# Side-chain changes in a minibinder against a nuclear transport factor 2 family protein

The target, a nuclear transport factor 2 family protein from Actinomycetota: MANVLEDIKAIEQLKYRYFRAGDTRNWGLLEATLDPDIRASYGNGLEFDSAAELVETVRKAMDNSRLTVHFAHHPEIDVDGDEASGTWLLRFRSVQKANRQLVEGAGIYTDEYRRGADGTWRISRTMLERLYEFQTSFDDTPSFELTADHLAD

The starting binder, 65 residues long: GKEEAAAKLAVILKAKGPSDDDTAALVDLFREWQAKNVPTDDLGPDEQDEAIDEFQKRLIRVSSI

Modelled complex:
Amino acid sequence: MANVLEDIKAIEQLKYRYFRAGDTRNWGLLEATLDPDIRASYGNGLEFDSAAELVETVRKAMDNSRLTVHFAHHPEIDVDGDEASGTWLLRFRSVQKANRQLVEGAGIYTDEYRRGADGTWRISRTMLERLYEFQTSFDDTPSFELTADHLAD
Amino acid sequence: GKEEAAAKLAVILKAKGPSDDDTAALVDLFREWQAKNVPTDDLGPDEQDEAIDEFQKRLIRVSSI
């Protein structure tokens, strides 16, 4: 009971690392945020039963032509011992350079977390329910110009 | 067939600028996706295009993870 606020803070930091890891293509960090036996569902058949499968799929899918940023908002987190649950508002944006699309969306994460024997919280279950998602073509916005790109080489 | 769809995707990706290594990884992912989601190897040209289109929508969805 006395450490619930510390646990809430730790879980918040965990989710921020999850998004930063993906957005910066740090696959080792991404895997470190996940329980090895994570159950993940991102909708439309995008489901995983292990951290290894999830990370490998994301690594393959996130080539140098895809920039992303994820924003985690408004967490509501409940802690019960070594288990926890949380909901988050997601906003995201992706610049799809090869497809010439700007993708934006929002959704609700419903997560479960587990504290391991080493005291580290990991995501043990995650479910994303999309509120909306849309894309628009760069060809419909002739003034579009990508002026900085950390994946450009 | 499924391998014709995979070859078609490789051509599309090569034209769009991913590196050869990135193209190979994406085509590999497409083969895995087809194995799970396309029940027959017998795909005509329209079905190949549909599979590719659905896979590309899946890639967009991965960006929201």

The site combines a helix and loop of the target, from T57 to D63, with strands carrying Y42, L46, H70, F92 and R130. Binder helix 2 lies along the first part, while the end of binder helix 3 and the terminal residue reach the strands.

All structures and binding effects here are computed, not measured. Each mutant is made from the best design so far, called the reference, and compared with it.

## L59Q

If the L59Q mutant were built, would it beat the starting binder? Probably not; it is predicted to fall short. Binder L59 rests against target A61 and R66. Polar glutamine may suit that spot less well, but the mutant has no reliable modelled placement to show why.

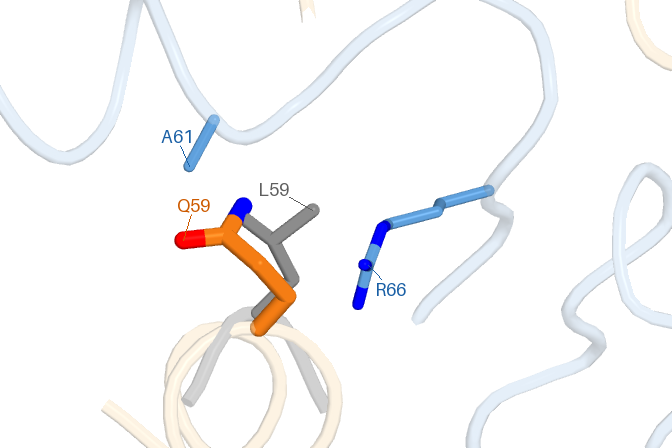
Binder change L59Q beside target A61 and R66, with the old side chain gray, the new one orange and target residues blue. Each close-up shows one of several predicted models, with close polar atoms joined by dashes; the description keeps to bonds found in a majority of the models.

## P18I

Is the P18I mutant worse at binding than the reference? No, it is predicted to be far better, and it becomes the reference. Binder P18, in a loop, makes no lasting contact, whereas isoleucine touches target D63 and A98. Binder R58 also gains a hydrogen bond to the backbone of target N44. The added packing may help, as may freeing the loop from proline's rigid ring.

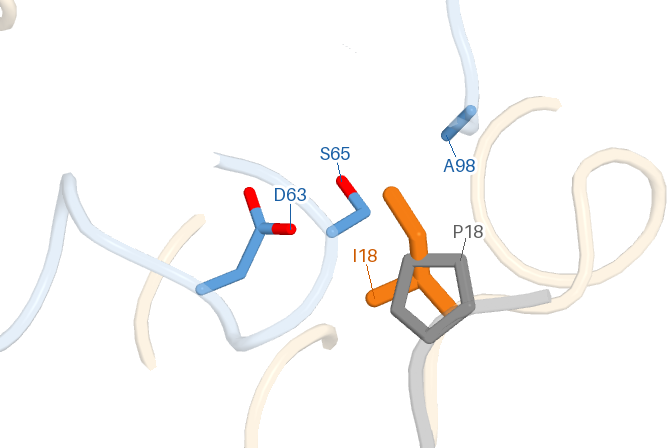
Binder change P18I with target D63, S65 and A98.

## S63H

Would dropping S63H from the panel mean missing a better binder? No, predicted binding declines sharply. Binder S63, in helix 3, makes a backbone hydrogen bond to target H70. The histidine mutant cannot be placed with confidence, perhaps because its ring needs more room than the site offers.

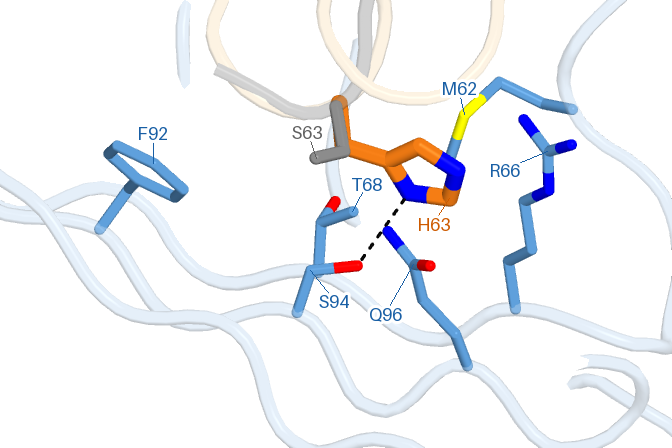
Binder change S63H with target M62, T68, F92 and S94.

## S63Y

Would you expect S63Y to destabilise the complex? Yes, a large loss is predicted. Tyrosine has a hydroxyl, like serine, yet the backbone bond to target H70 gives way to an uncertain binding arrangement. Together with histidine, this suggests that binder position 63 has little space for rings.

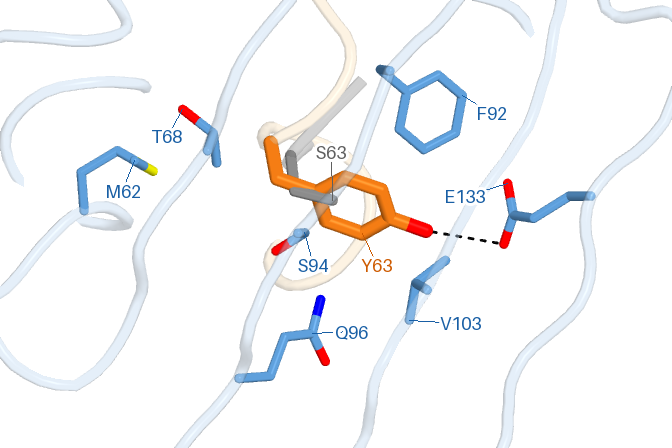
Binder change S63Y with target M62, F92, Q96 and V103.

## R61V

Is R61V bad news for binding? Yes, the prediction is much worse. Binder R61, in helix 3, touches target N44 and R130 and, despite the like charge of the latter, forms a salt bridge with target E133. Valine keeps the packing and adds target L46, but the salt bridge goes, as does the bond from binder R58 to target N44. The lost polar contacts seem to outweigh the nonpolar gain.

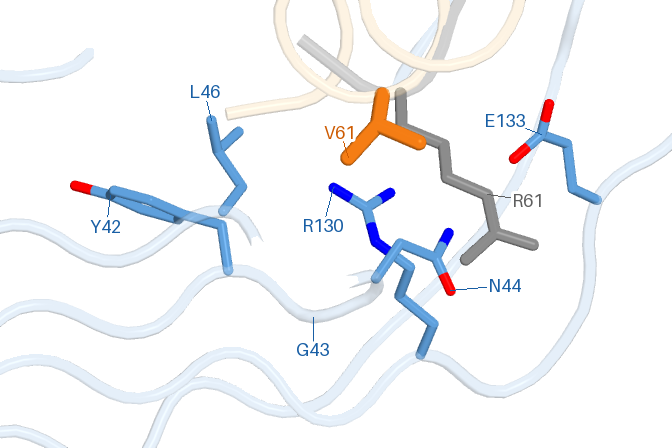
Binder change R61V with target N44, L46, R130 and E133.

## L29G

Assuming L29G were made, would it outdo the reference? Probably not; it is expected to fall far short. Binder L29, in helix 2, covers target T57, K60 and A61, while the mutant finds no dependable fit. Glycine removes the side chain and tends to loosen helices, and either effect could matter.

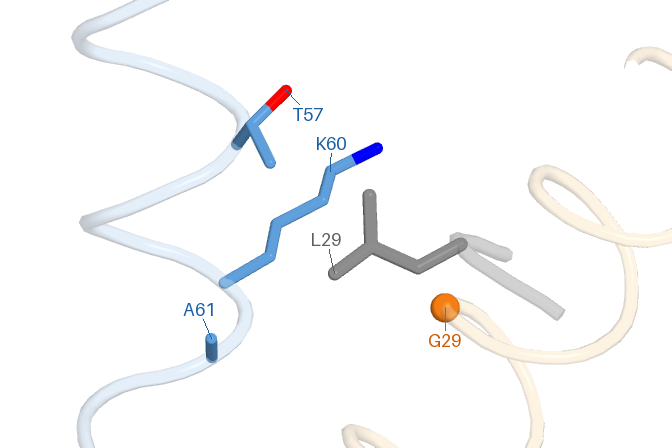
Binder change L29G with target T57, K60 and A61.

## L59Y

Does the L59Y mutant bind less well than the reference? Yes, much less well by prediction. Binder L59 sits against target A61, but with tyrosine the binder's position is uncertain. A rigid ring with a polar tip may fit poorly there.

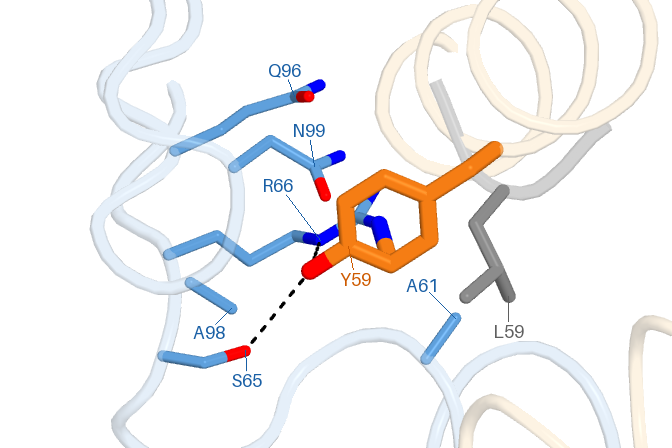
Binder change L59Y with target A61, R66 and N99.

## A25D

Suppose we skip A25D: would we miss a better binder? Yes, it is predicted to bind better, and it becomes the reference. Binder A25, in helix 2, touches target K60. Aspartate keeps that contact and adds a salt bridge to target R59. Matching this positive patch plausibly outweighs the loss of the bond between binder R58 and target N44.

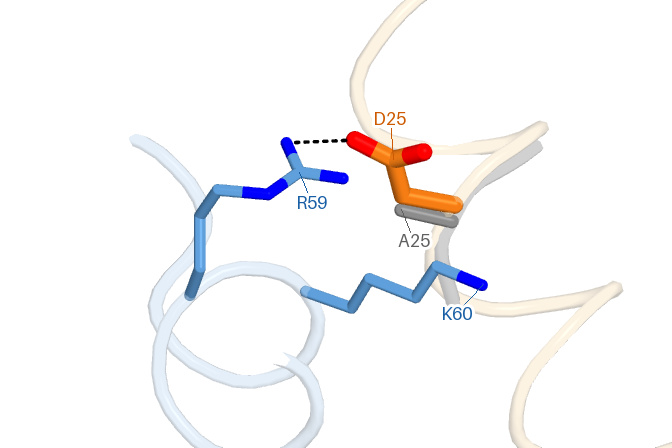
Binder change A25D with target R59 and K60.

## I65M

Should I65M make the complex less stable? Yes, that is the prediction. The binder's terminal I65 lies against target Y42 and L46, with a backbone bond to target H70. Methionine also reaches target F48 and V58, but its backbone bonds go to target Y18 and Y109, and binder S64 loses its own bond to target H70. Shifting the tail may cost more than the extra packing returns.

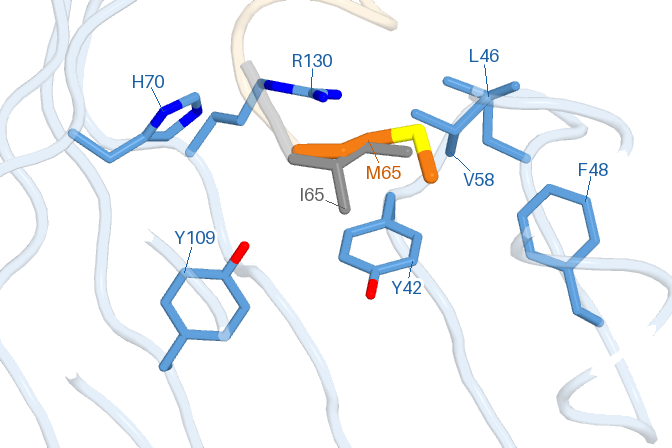
Binder change I65M with target Y42, L46, F48, V58 and H70.

## I60R

May I ask whether I60R is bad news for the binder? It is: predicted binding weakens. Binder I60, in helix 3, nestles against target Q96 and V103, whereas arginine only grazes target R66, another positive residue. Binder R58 and V62 also lose contact with target L46. Lost nonpolar packing is a likely cause, despite new backbone bonds to target N44.

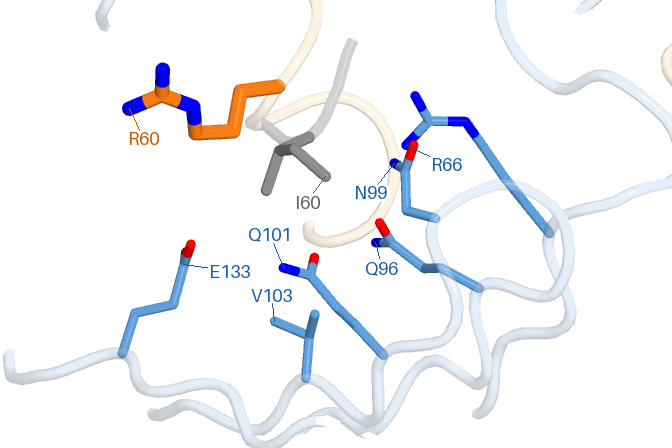
Binder change I60R with target R66, Q96 and V103.

## L29Q

Would the L29Q mutant, once built, beat the reference? Probably not; it is computed to be far weaker. Leucine's contacts with target T57, K60 and A61 give way to an unresolved fit. Glutamine suits helices, so the loss points to a need for nonpolar surface at binder position 29.

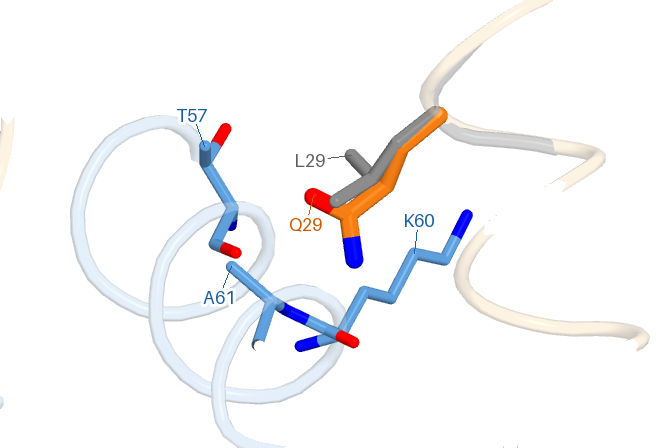
Binder change L29Q, laid onto the earlier design's pose, with target T57, K60 and A61.

## D25Q

Is D25Q worse for binding than the reference? Yes, it is predicted to be far worse. Neutral glutamine cannot replace the salt bridge from binder D25 to target R59, and no trustworthy placement emerges. Charge is probably only part of the reason, since alanine also lacks that bridge.

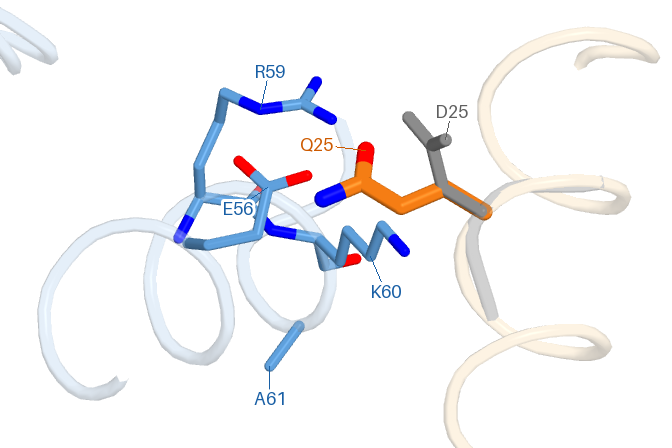
Binder change D25Q, laid onto the earlier design's pose, with target E56, R59 and K60.

## S64I

Would leaving out S64I cost us a better binder? No, modelled binding declines. Binder S64, in helix 3, touches target F92, bonds through its backbone to target H70 and through its hydroxyl to target R130. Isoleucine adds packing against target T68 and H70, but its only hydrogen bond is a backbone one to target R130. The missing hydroxyl may matter, as may the lost salt bridge between binder K36 and target E53.

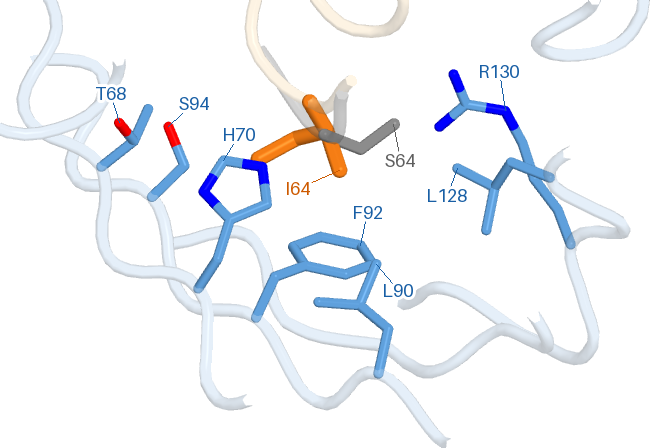
Binder change S64I with target T68, H70, F92 and R130.

## I65K

Would you expect I65K to unsettle the complex? Yes, it is predicted to be strongly destabilised. Binder I65 meets target Y42 and L46, while the lysine mutant has no convincing placement. Burying a charge among those largely nonpolar side chains is probably costly.

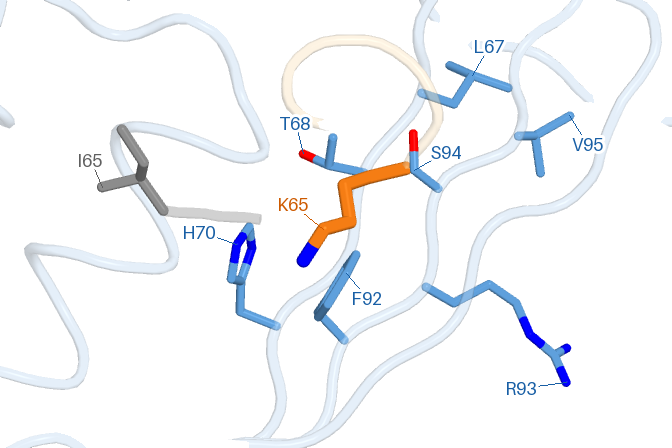
Binder change I65K, laid onto the earlier design's pose, with target T68, H70 and F92.

## L29V

Does L29V spell trouble for binding? Yes, a large drop is predicted. Valine retains leucine's contact with target K60 but misses target T57 and A61, and the salt bridge to target K60 moves from binder E32 to D28. Being nonpolar seems insufficient: valine is shorter than leucine and less suited to a helix.

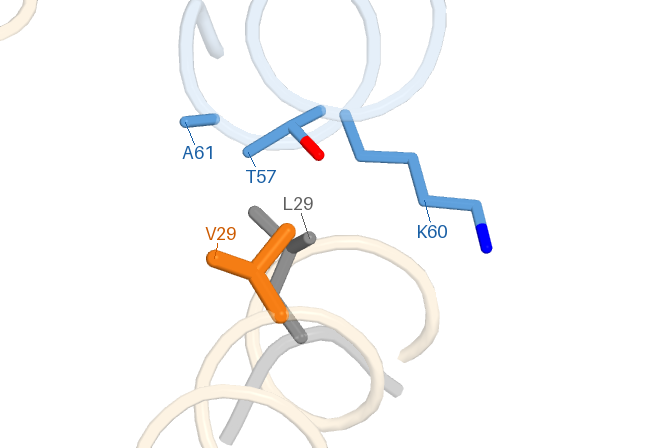
Binder change L29V with target T57, K60 and A61.

## R58Y

If R58Y were built, would it bind better than the reference? Most likely yes, by prediction, and it becomes the reference. Binder R58, in helix 3, leans on target L46 and bonds to the backbone of target G45. Tyrosine keeps only the former contact, and binder I18 leaves target A98. The ring may cover target L46 better, and a like-charge pairing of binder D22 with target D63 disappears, but the contacts do not clearly explain the gain.

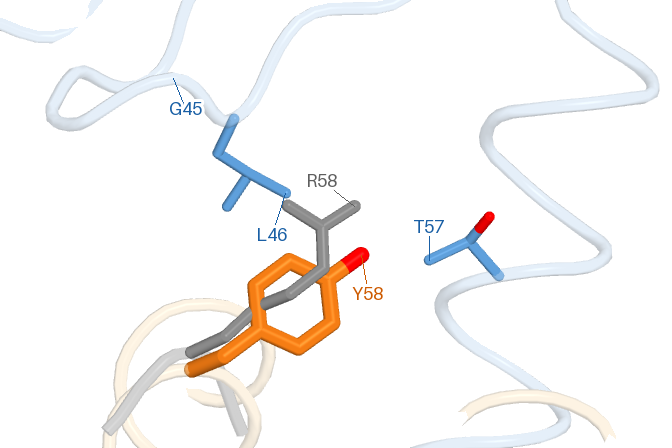
Binder change R58Y with target G45, L46 and T57.

## R61Q

Is the R61Q mutant a poorer binder than the reference? No, it is predicted to be about equivalent, and the reference stays. Here binder R61 touches only target N44, whereas glutamine hydrogen-bonds to target N44, R130 and E133. Set beside valine, this suggests that the position needs polar reach more than positive charge.

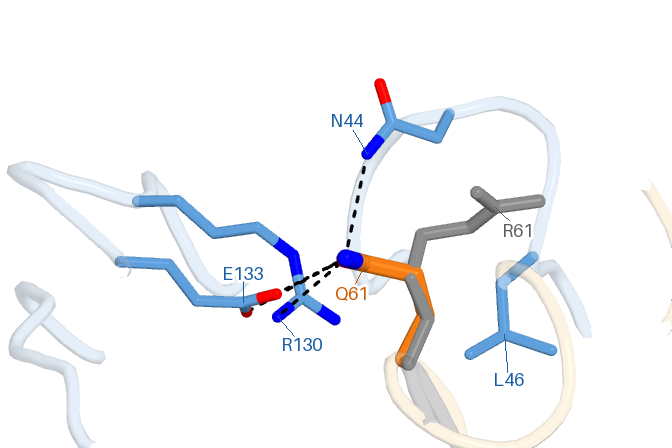
Binder change R61Q with target N44, R130 and E133.

## D25K

If we set D25K aside, do we overlook a better binder? No, expected binding falls steeply. Aspartate's contacts with target R59 and K60 vanish, and lysine finds no stable partner. Binder K16 and I18 also shift to different target residues. Repulsion from the positive patch is a reasonable inference.

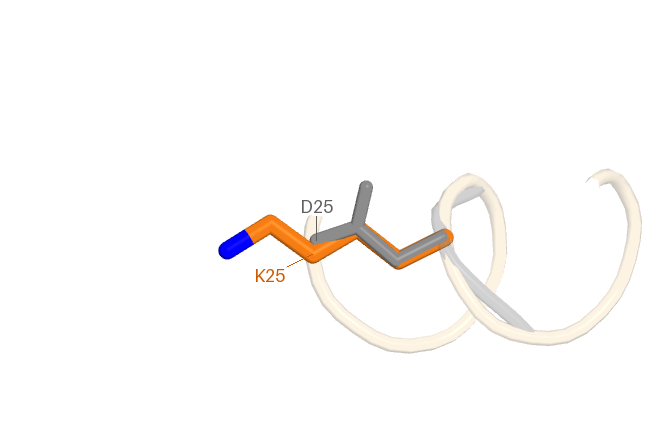
Binder change D25K, with the old binder laid onto the new pose and no target residue close enough to draw.

## L59W

Is L59W likely to destabilise the complex? Yes, predicted stability falls. Tryptophan keeps leucine's contacts with target A61 and R66, hydrogen-bonds to both and reaches target N99. However, binder S64 loses its backbone bond to target H70, so accommodating the ring may disturb the tail.

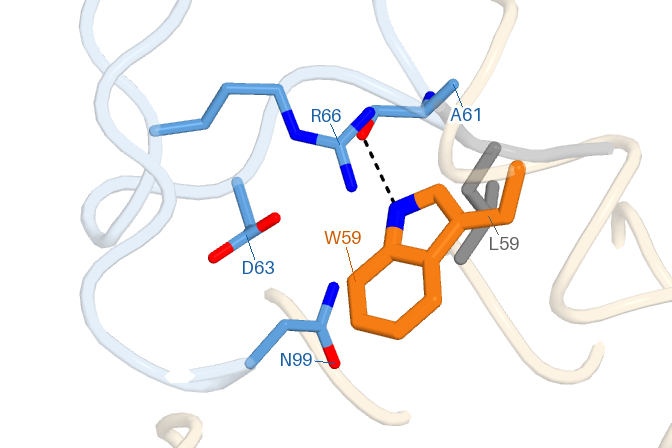
Binder change L59W with target A61, R66 and N99.

## P18I, A25D and R58Y together

The best design carries these three changes and is predicted to bind far better than the start, with a confidently modelled interface.

Its sequence: GKEEAAAKLAVILKAKGISDDDTADLVDLFREWQAKNVPTDDLGPDEQDEAIDEFQKYLIRVSSI

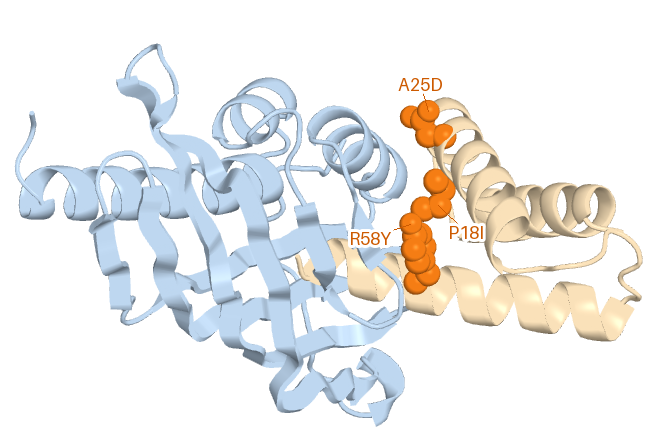
The final complex, target pale blue and binder pale orange, with the side chains from binder changes P18I, A25D and R58Y as orange spheres.

Along the target's helix and loop, the predictions favor isoleucine at binder position 18, aspartate at 25 to pair with target R59, and leucine at 29 against target K60 and A61. Salt bridges from binder D28 and E32 to target K60, and from binder K36 to target E53, line this face, though no mutant tests them directly.

Toward the binder's end, they favor tyrosine at 58, leucine at 59, isoleucine at 60 and 65, and a long polar residue, arginine or glutamine, at 61. Small serines are preferred at 63 and 64, where the binder's backbone bonds to target H70.

The predictions argue against glutamine or lysine at binder position 25, shorter or polar residues at 29, glutamine or aromatic rings at 59, valine at 61, bulk at 63 and 64, and positive charge at 60 or 65. They also disfavor added packing that comes with losing the backbone bond from binder position 64 to target H70, as in I65M, S64I and L59W.